Mutating a nanobody against a FeoA-like domain

A methionine on one strand of the target lay where two loops of a nanobody met, with a helix and a neighboring strand extending the site. The target was the ferrous iron transporter FeoA-like domain-containing protein from Methanocorpusculum. None of these binders was made or assayed, so all structures and binding effects are predictions.

Target sequence: MQNASVRLCDIPAGRSASVLGFIDGTNFGFRSRLLELGLTRGCRVRVTGCAPLGDPMMISVRGCQLAIRKDDAADICVAAV

Starting nanobody: EVQLVESGGGLVQAGDSLRLSCTASGRTFSTAPMAWFRQAPGKEREFVSVIFLDSGLTDYADSVRGRFSISADSAKNTVYLQMNSLKPEDTAVYYCAVIVRGPVYLVNRPEGYDHWGQGTQVTVSS

Predicted starting complex, target first:
Amino acid sequence: MQNASVRLCDIPAGRSASVLGFIDGTNFGFRSRLLELGLTRGCRVRVTGCAPLGDPMMISVRGCQLAIRKDDAADICVAAV
Amino acid sequence: EVQLVESGGGLVQAGDSLRLSCTASGRTFSTAPMAWFRQAPGKEREFVSVIFLDSGLTDYADSVRGRFSISADSAKNTVYLQMNSLKPEDTAVYYCAVIVRGPVYLVNRPEGYDHWGQGTQVTVSS
């Protein structure tokens, strides 16, 4: 997959990305929670901010503001837009 | 279990300031986000502000930006909402809330929060 190596944790604040999926071994509860919130393949997310040390990240999805820890965002494969 | 106790509400005049406090009992320190919501009569509970105690990350609803300030004293497990330049439309019951279930935190919607305080009334007269 052309963009499988780019992860959500690598997307800078102010930028958007499209969800491609999750890495193998992603925690079931985490993946399930994100899917319930609509972070499915093709979903567009915008990184709206992060804490001064880069953790957590704040992202916007369909009007919802989500905070995700950097280590957890590393499990999400994305395509930069 | 986590219990949240709000204080500091009251009756004030338009233009006044008021400071709300929320203390979490049963905790010494937490990385979980704590937030303020408010509910005016006949309206849905709406997001006001959130803070992450460990990082200091904050966010605000557009309707209160520049007037309200959220802060925390992590040693006391206490979060504050400083409300300046109060308007009659700020009249509401103010609720403190926390998300304890990670690793994904839905911060600007009531359904993302696991525990709620009983609320404190703020009334702003013109």
């Amino acid at each position: 997959m052309q963009n499988a190596s780019v992860r959500l944790c690598d997307i800078p604040a102010g930028r958007s990305a499209s969800v491609l999926g999750f890495i193998d071994g992603t925690n079931f509860g985490f993946r399930s929670r994100l899917l319930e919130l609509g972070l499915t393949r093709g979903c567009r997310v915008r990184v709206t901010g992060c804490a001064p040390l880069g953790d957590p990240m704040m992202i916007s999805v369909r009007g919802c503001q989500l905070a995700i820890r950097k280590d957890d965002a590393a499990d999400i494969c994305v395509a930069a837009v | 279990e986590v219990q949240l106790v709000e204080s500091g509400g009251g009756l004030v005049q338009a233009g006044d300031s008021l400071r709300l406090s929320c203390t979490a009992s049963g905790r010494t320190f937490s990385t979980a986000p704590m937030a303020w919501f408010r509910q005016a009569p006949g309206k849905e509970r709406e997001f006001v502000s959130v803070i992450f105690l460990d990082s200091g990350l904050t966010d605000y609803a557009d309707s209160v930006r520049g007037r309200f300030s959220i802060s925390a004293d992590s040693a006391k497990n206490t979060v504050y909402l400083q409300m300046n330049s109060l308007k009659p439309e700020d009249t509401a019951v103010y609720y403190c809330a926390v998300i304890v279930r990670g690793p994904v935190y839905l911060v600007n919607r009531p359904e993302g929060y696991d525990h709620w305080g009983q609320g404190t009334q703020v009334t702003v007269s013109s």

Numbering runs sequentially along each chain, without an antibody scheme. Initially, the binder's CDR3 paired backbone to backbone with target Q65 and A67 and reached helix residues F30, R33 and L34, while CDR2 lay against target A51, P56 and M58. Each step mutated the parent sequence, meaning the best design so far.

The predicted binding call for the first step, V107->M in CDR3, was no change. Methionine kept valine's contacts with target M58 and Q65, including the backbone hydrogen bond, and also reached A67. The extra reach brought no clear benefit, and the parent sequence stayed.

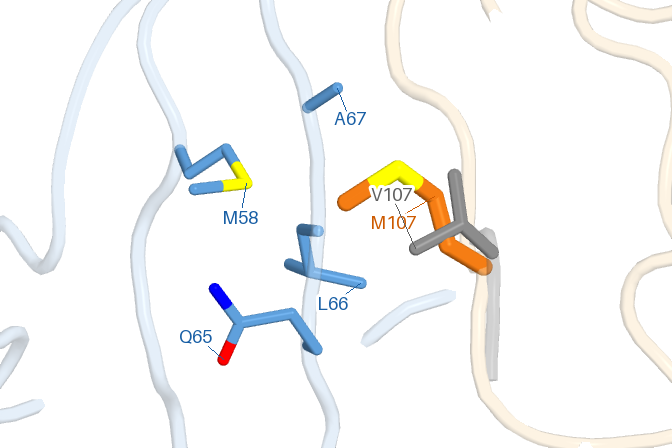
V107->M beside target M58, Q65 and A67, with the old side chain gray, the new one orange and target residues blue. These views use one predicted model apiece and draw its polar contacts as dashes; the description keeps to bonds found in a majority of the models.

Incorporating L57->V in CDR2 was predicted to reduce affinity. Leucine had covered target A51, P56 and M58, whereas valine only grazed M58. The shorter side chain probably could not span this nonpolar patch.

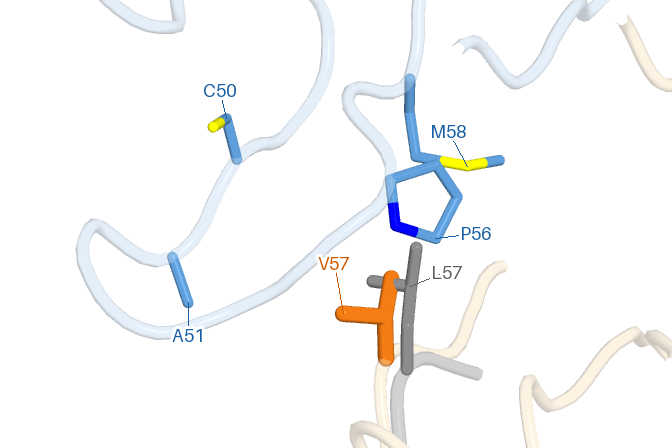
L57->V near target A51, P56 and M58.

N108->Q in CDR3 gave a far worse predicted binder. Asparagine had hydrogen-bonded to the backbone of target G63 and Q65. The variant could not be placed reliably on the target, but one extra methylene may have pushed the amide past its partners.

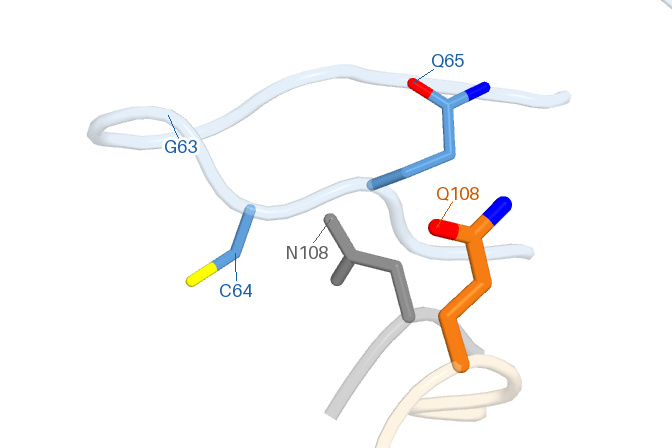
N108->Q near target G63, C64 and Q65.

The modelled grip of the V104->L variant loosened. This CDR3 valine had nestled among target F30, R33, L34 and I68. Leucine gained L37 but lost F30, suggesting that the hollow suited a compact side chain.

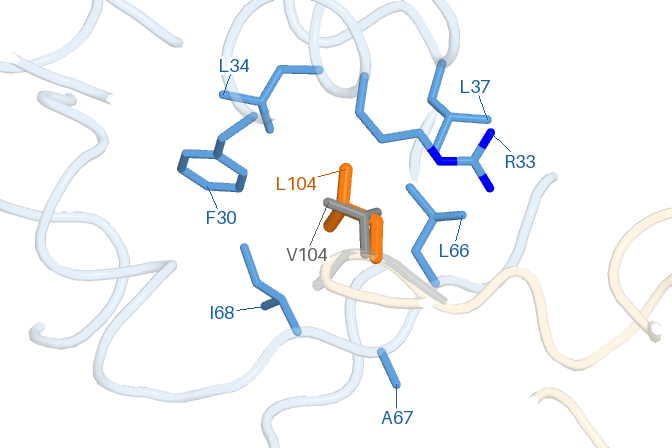
V104->L among target F30, R33, L34, L37 and I68.

Much weaker binding was computed for L106->R in CDR3. Leucine had rested on target C64 and L66, and the arginine variant yielded no trustworthy arrangement. A charge was probably unwelcome on that nonpolar surface.

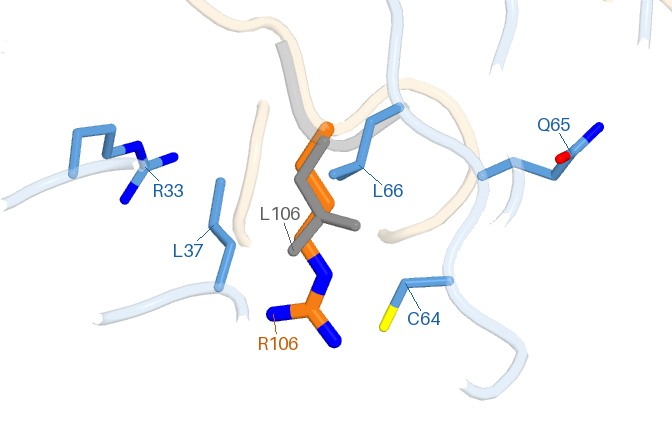
L106->R near target C64 and L66.

With T31->W in CDR1 and L57->I together, the modelled complex seemed just as tightly bound. Tryptophan reached target R69, where threonine had made no lasting contact, while isoleucine kept A51 but lost P56 and M58. A gain and a loss may have cancelled, and neither mutation was kept.

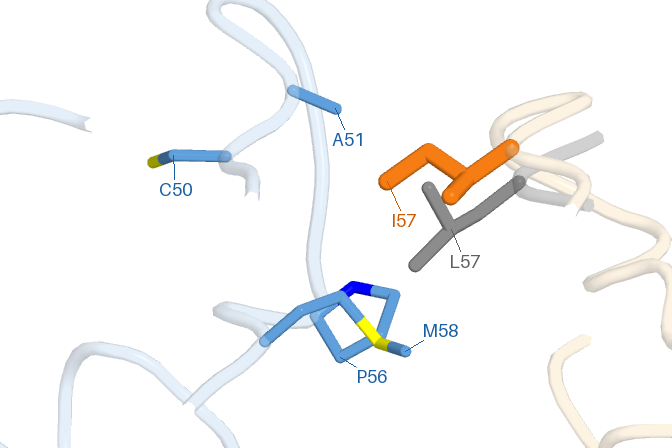
L57->I near target A51, P56 and M58.

The predicted call for Y105->W in CDR3 was a gain. Like tyrosine, tryptophan lay against target A67 and hydrogen-bonded to its backbone, but it also covered I68 and R69. The broader ring probably buried more surface without disturbing the strand pairing. This variant became the parent sequence.

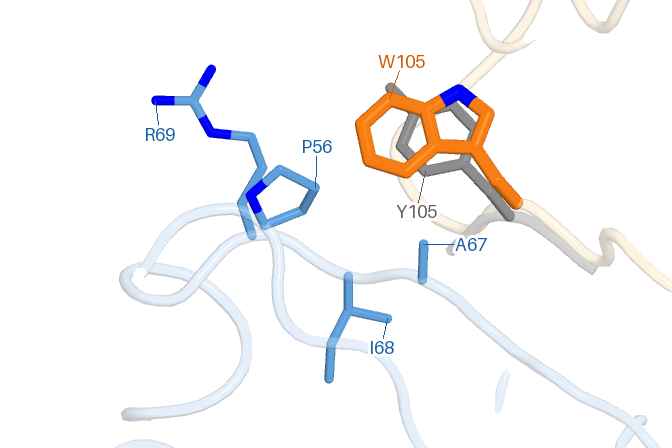
Y105->W beside target A67, I68 and R69.

Incorporating W105->Y with L106->I was predicted to reduce affinity sharply. Tyrosine gave up target I68 and R69, isoleucine traded C64 for L37, and binder D59 lost its hydrogen bond to target Q65. Undoing the previous gain presumably explained part of the drop, but isoleucine's share was not isolated.

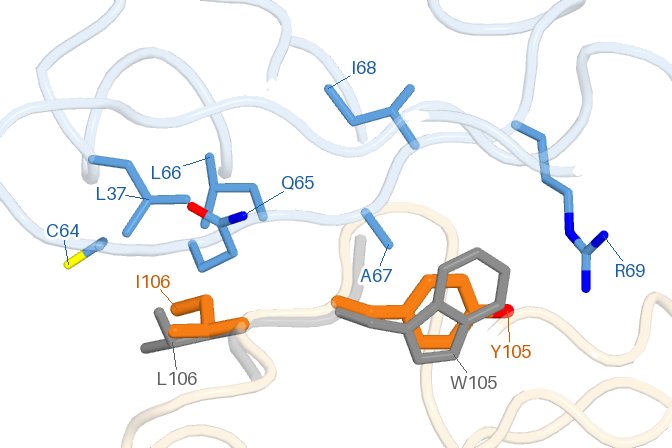
W105->Y and L106->I along target C64, L66, A67, I68 and R69.

S55->E in CDR2 with V107->M gave a better predicted binder. Serine had only skimmed the target loop around P56, whereas glutamate leaned on P56 and formed a salt bridge with R69. Methionine touched target M58, Q65, L66 and A67, where the parent's valine met only Q65. Its earlier neutral result made glutamate the likelier contributor, although the background had since changed. Both mutations entered the parent sequence.

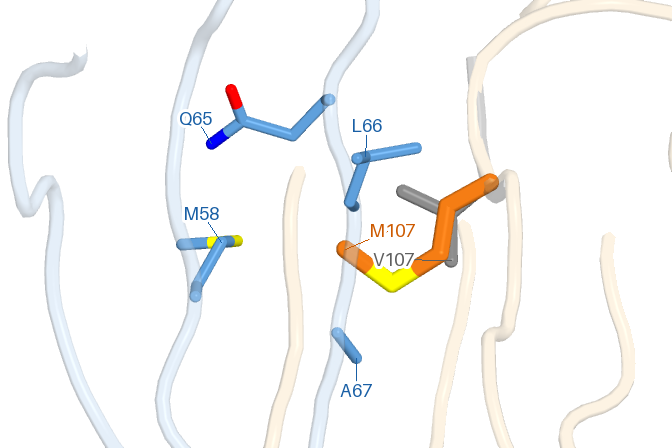
V107->M against target M58, Q65, L66 and A67.

The modelled grip of the variant carrying F52->Y and D59->S, both in CDR2, loosened greatly. Phenylalanine's packing on target P56 and A67 gave way to a tyrosine hydrogen bond with R69. Serine lost aspartate's contact with target M58 and merely brushed Q65. Either loss of packing could have been responsible.

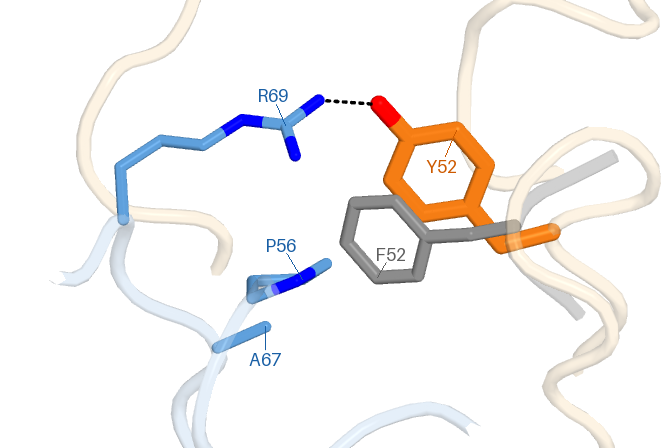
F52->Y near target P56, A67 and R69.

Weaker binding was computed for G56->R in CDR2 with P103->L in CDR3. Arginine, like glycine, hardly met target P52, and leucine lay on F30 as proline had. The contacts did not explain the loss, though replacing either glycine or proline can alter a loop's preferred shape.

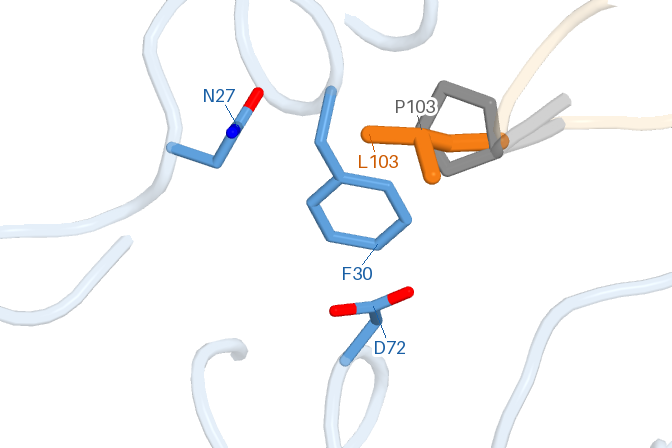
P103->L near target N27, F30 and D72.

With D59->N, the modelled complex seemed more loosely bound. Both side chains touched target M58, so the contacts offered no explanation. The two are nearly the same size, which hinted that the negative charge mattered.

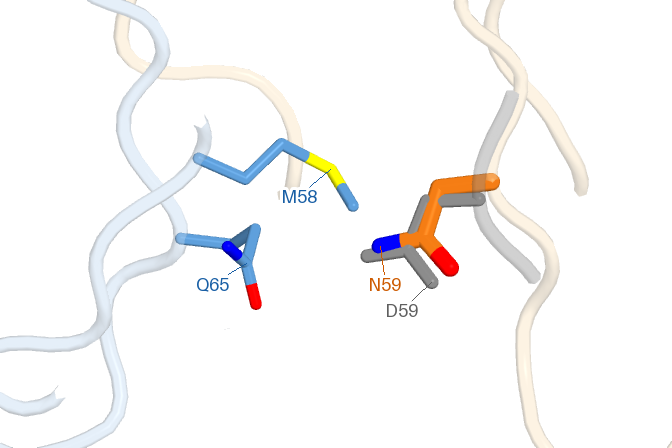
D59->N beside target M58 and Q65.

The predicted call for W105->I was a loss. The backbone hydrogen bond to target A67 survived, but the packing on A67, I68 and R69 vanished, and CDR2 shed contacts too. Together with the tyrosine comparison, this suggested that a broad ring mattered more than hydrophobicity alone.

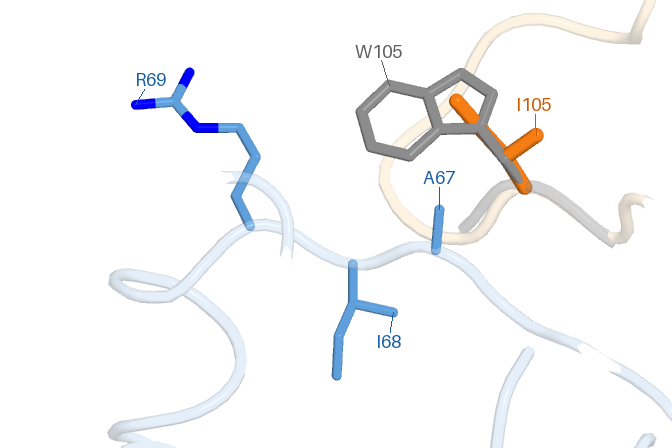
W105->I near target A67, I68 and R69.

Incorporating V104->F was predicted to reduce affinity. Phenylalanine kept all of valine's target neighbors and added L37, but binder L57 lost target C50 and binder D59 lost M58. As with leucine, more bulk did not help, perhaps because it shifted how the nanobody sat.

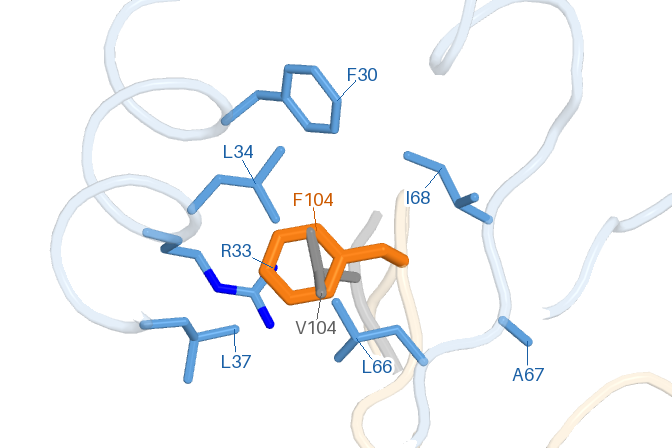
V104->F among target F30, R33, L34, L37, L66 and I68.

P33->A in the binder's CDR1 gave a better predicted binder. Neither residue made a stable contact with the target, so any effect was presumably indirect, perhaps through freeing the backbone beside the binding loops. Alanine joined the parent sequence.

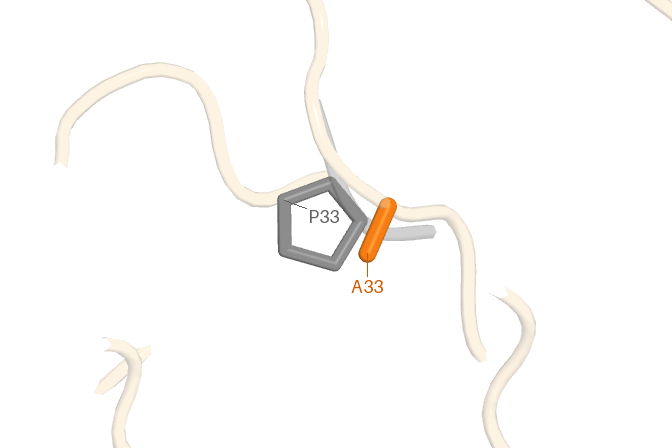
P33->A, with no target residue close enough to be drawn.

The modelled grip of the L57->Q variant loosened greatly. Glutamine still touched target A51 and M58 but lost C50, and binder E55 lost both its contact with P56 and its salt bridge to R69. A polar amide on this nonpolar patch may have unsettled CDR2.

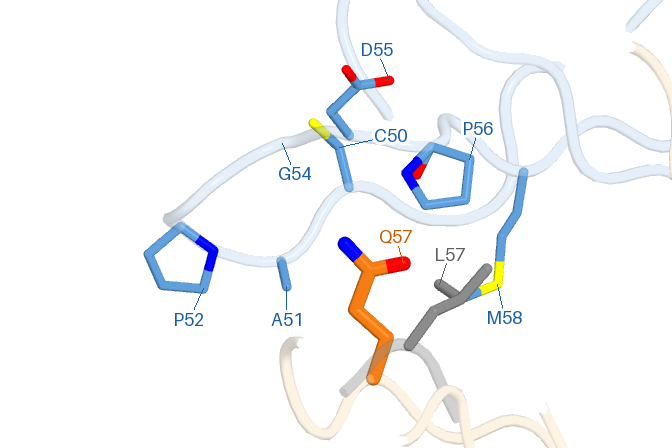
L57->Q near target C50, A51, P56 and M58.

Weaker binding was computed for L57->Y. Tyrosine likewise kept target A51 and M58 but lost C50, while binder D59 slipped off M58. Since smaller, polar and aromatic replacements had all fallen short, leucine's shape and nonpolar character both appeared to count.

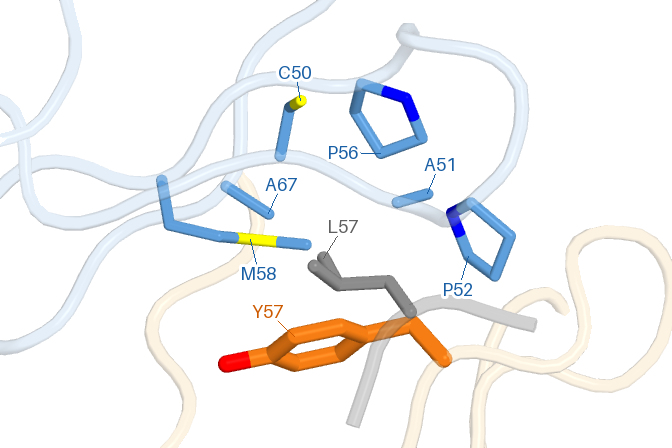
L57->Y near target C50, A51 and M58.

The best design overall carried P33->A, S55->E, Y105->W and V107->M. It was predicted to bind far better than the starting nanobody, with a confidently modelled interface.

Final nanobody: EVQLVESGGGLVQAGDSLRLSCTASGRTFSTAAMAWFRQAPGKEREFVSVIFLDEGLTDYADSVRGRFSISADSAKNTVYLQMNSLKPEDTAVYYCAVIVRGPVWLMNRPEGYDHWGQGTQVTVSS

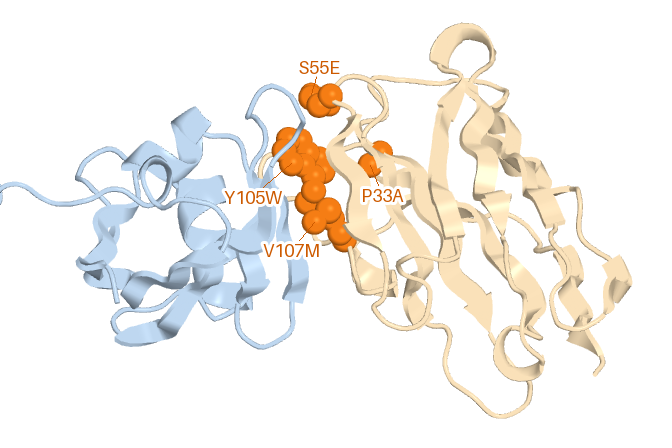
The whole final complex, with the target pale blue, the binder pale orange and the side chains that differ from the start as orange spheres.

For this target, the predictions favored a CDR3 paired with the backbone of target Q65 and A67 and lined with closely fitting side chains. That meant a compact valine at binder position 104 against the helix, tryptophan at 105 reaching target I68 and R69, leucine at 106 on C64 and L66, and asparagine at 108 for the backbone of G63 and Q65. Position 107 accepted valine or methionine.

In CDR2, the predictions favored leucine at 57 on target C50, A51 and M58, and aspartate at 59. Glutamate at 55, facing target R69, and phenylalanine at 52, on P56 and A67, also belonged to the best design, though neither was varied alone. Away from the interface, alanine was preferred to proline at binder position 33. The changes to avoid were added bulk at 104, a smaller side chain at 105, a positive charge at 106, a longer amide at 108, and a shorter, polar or aromatic residue at 57.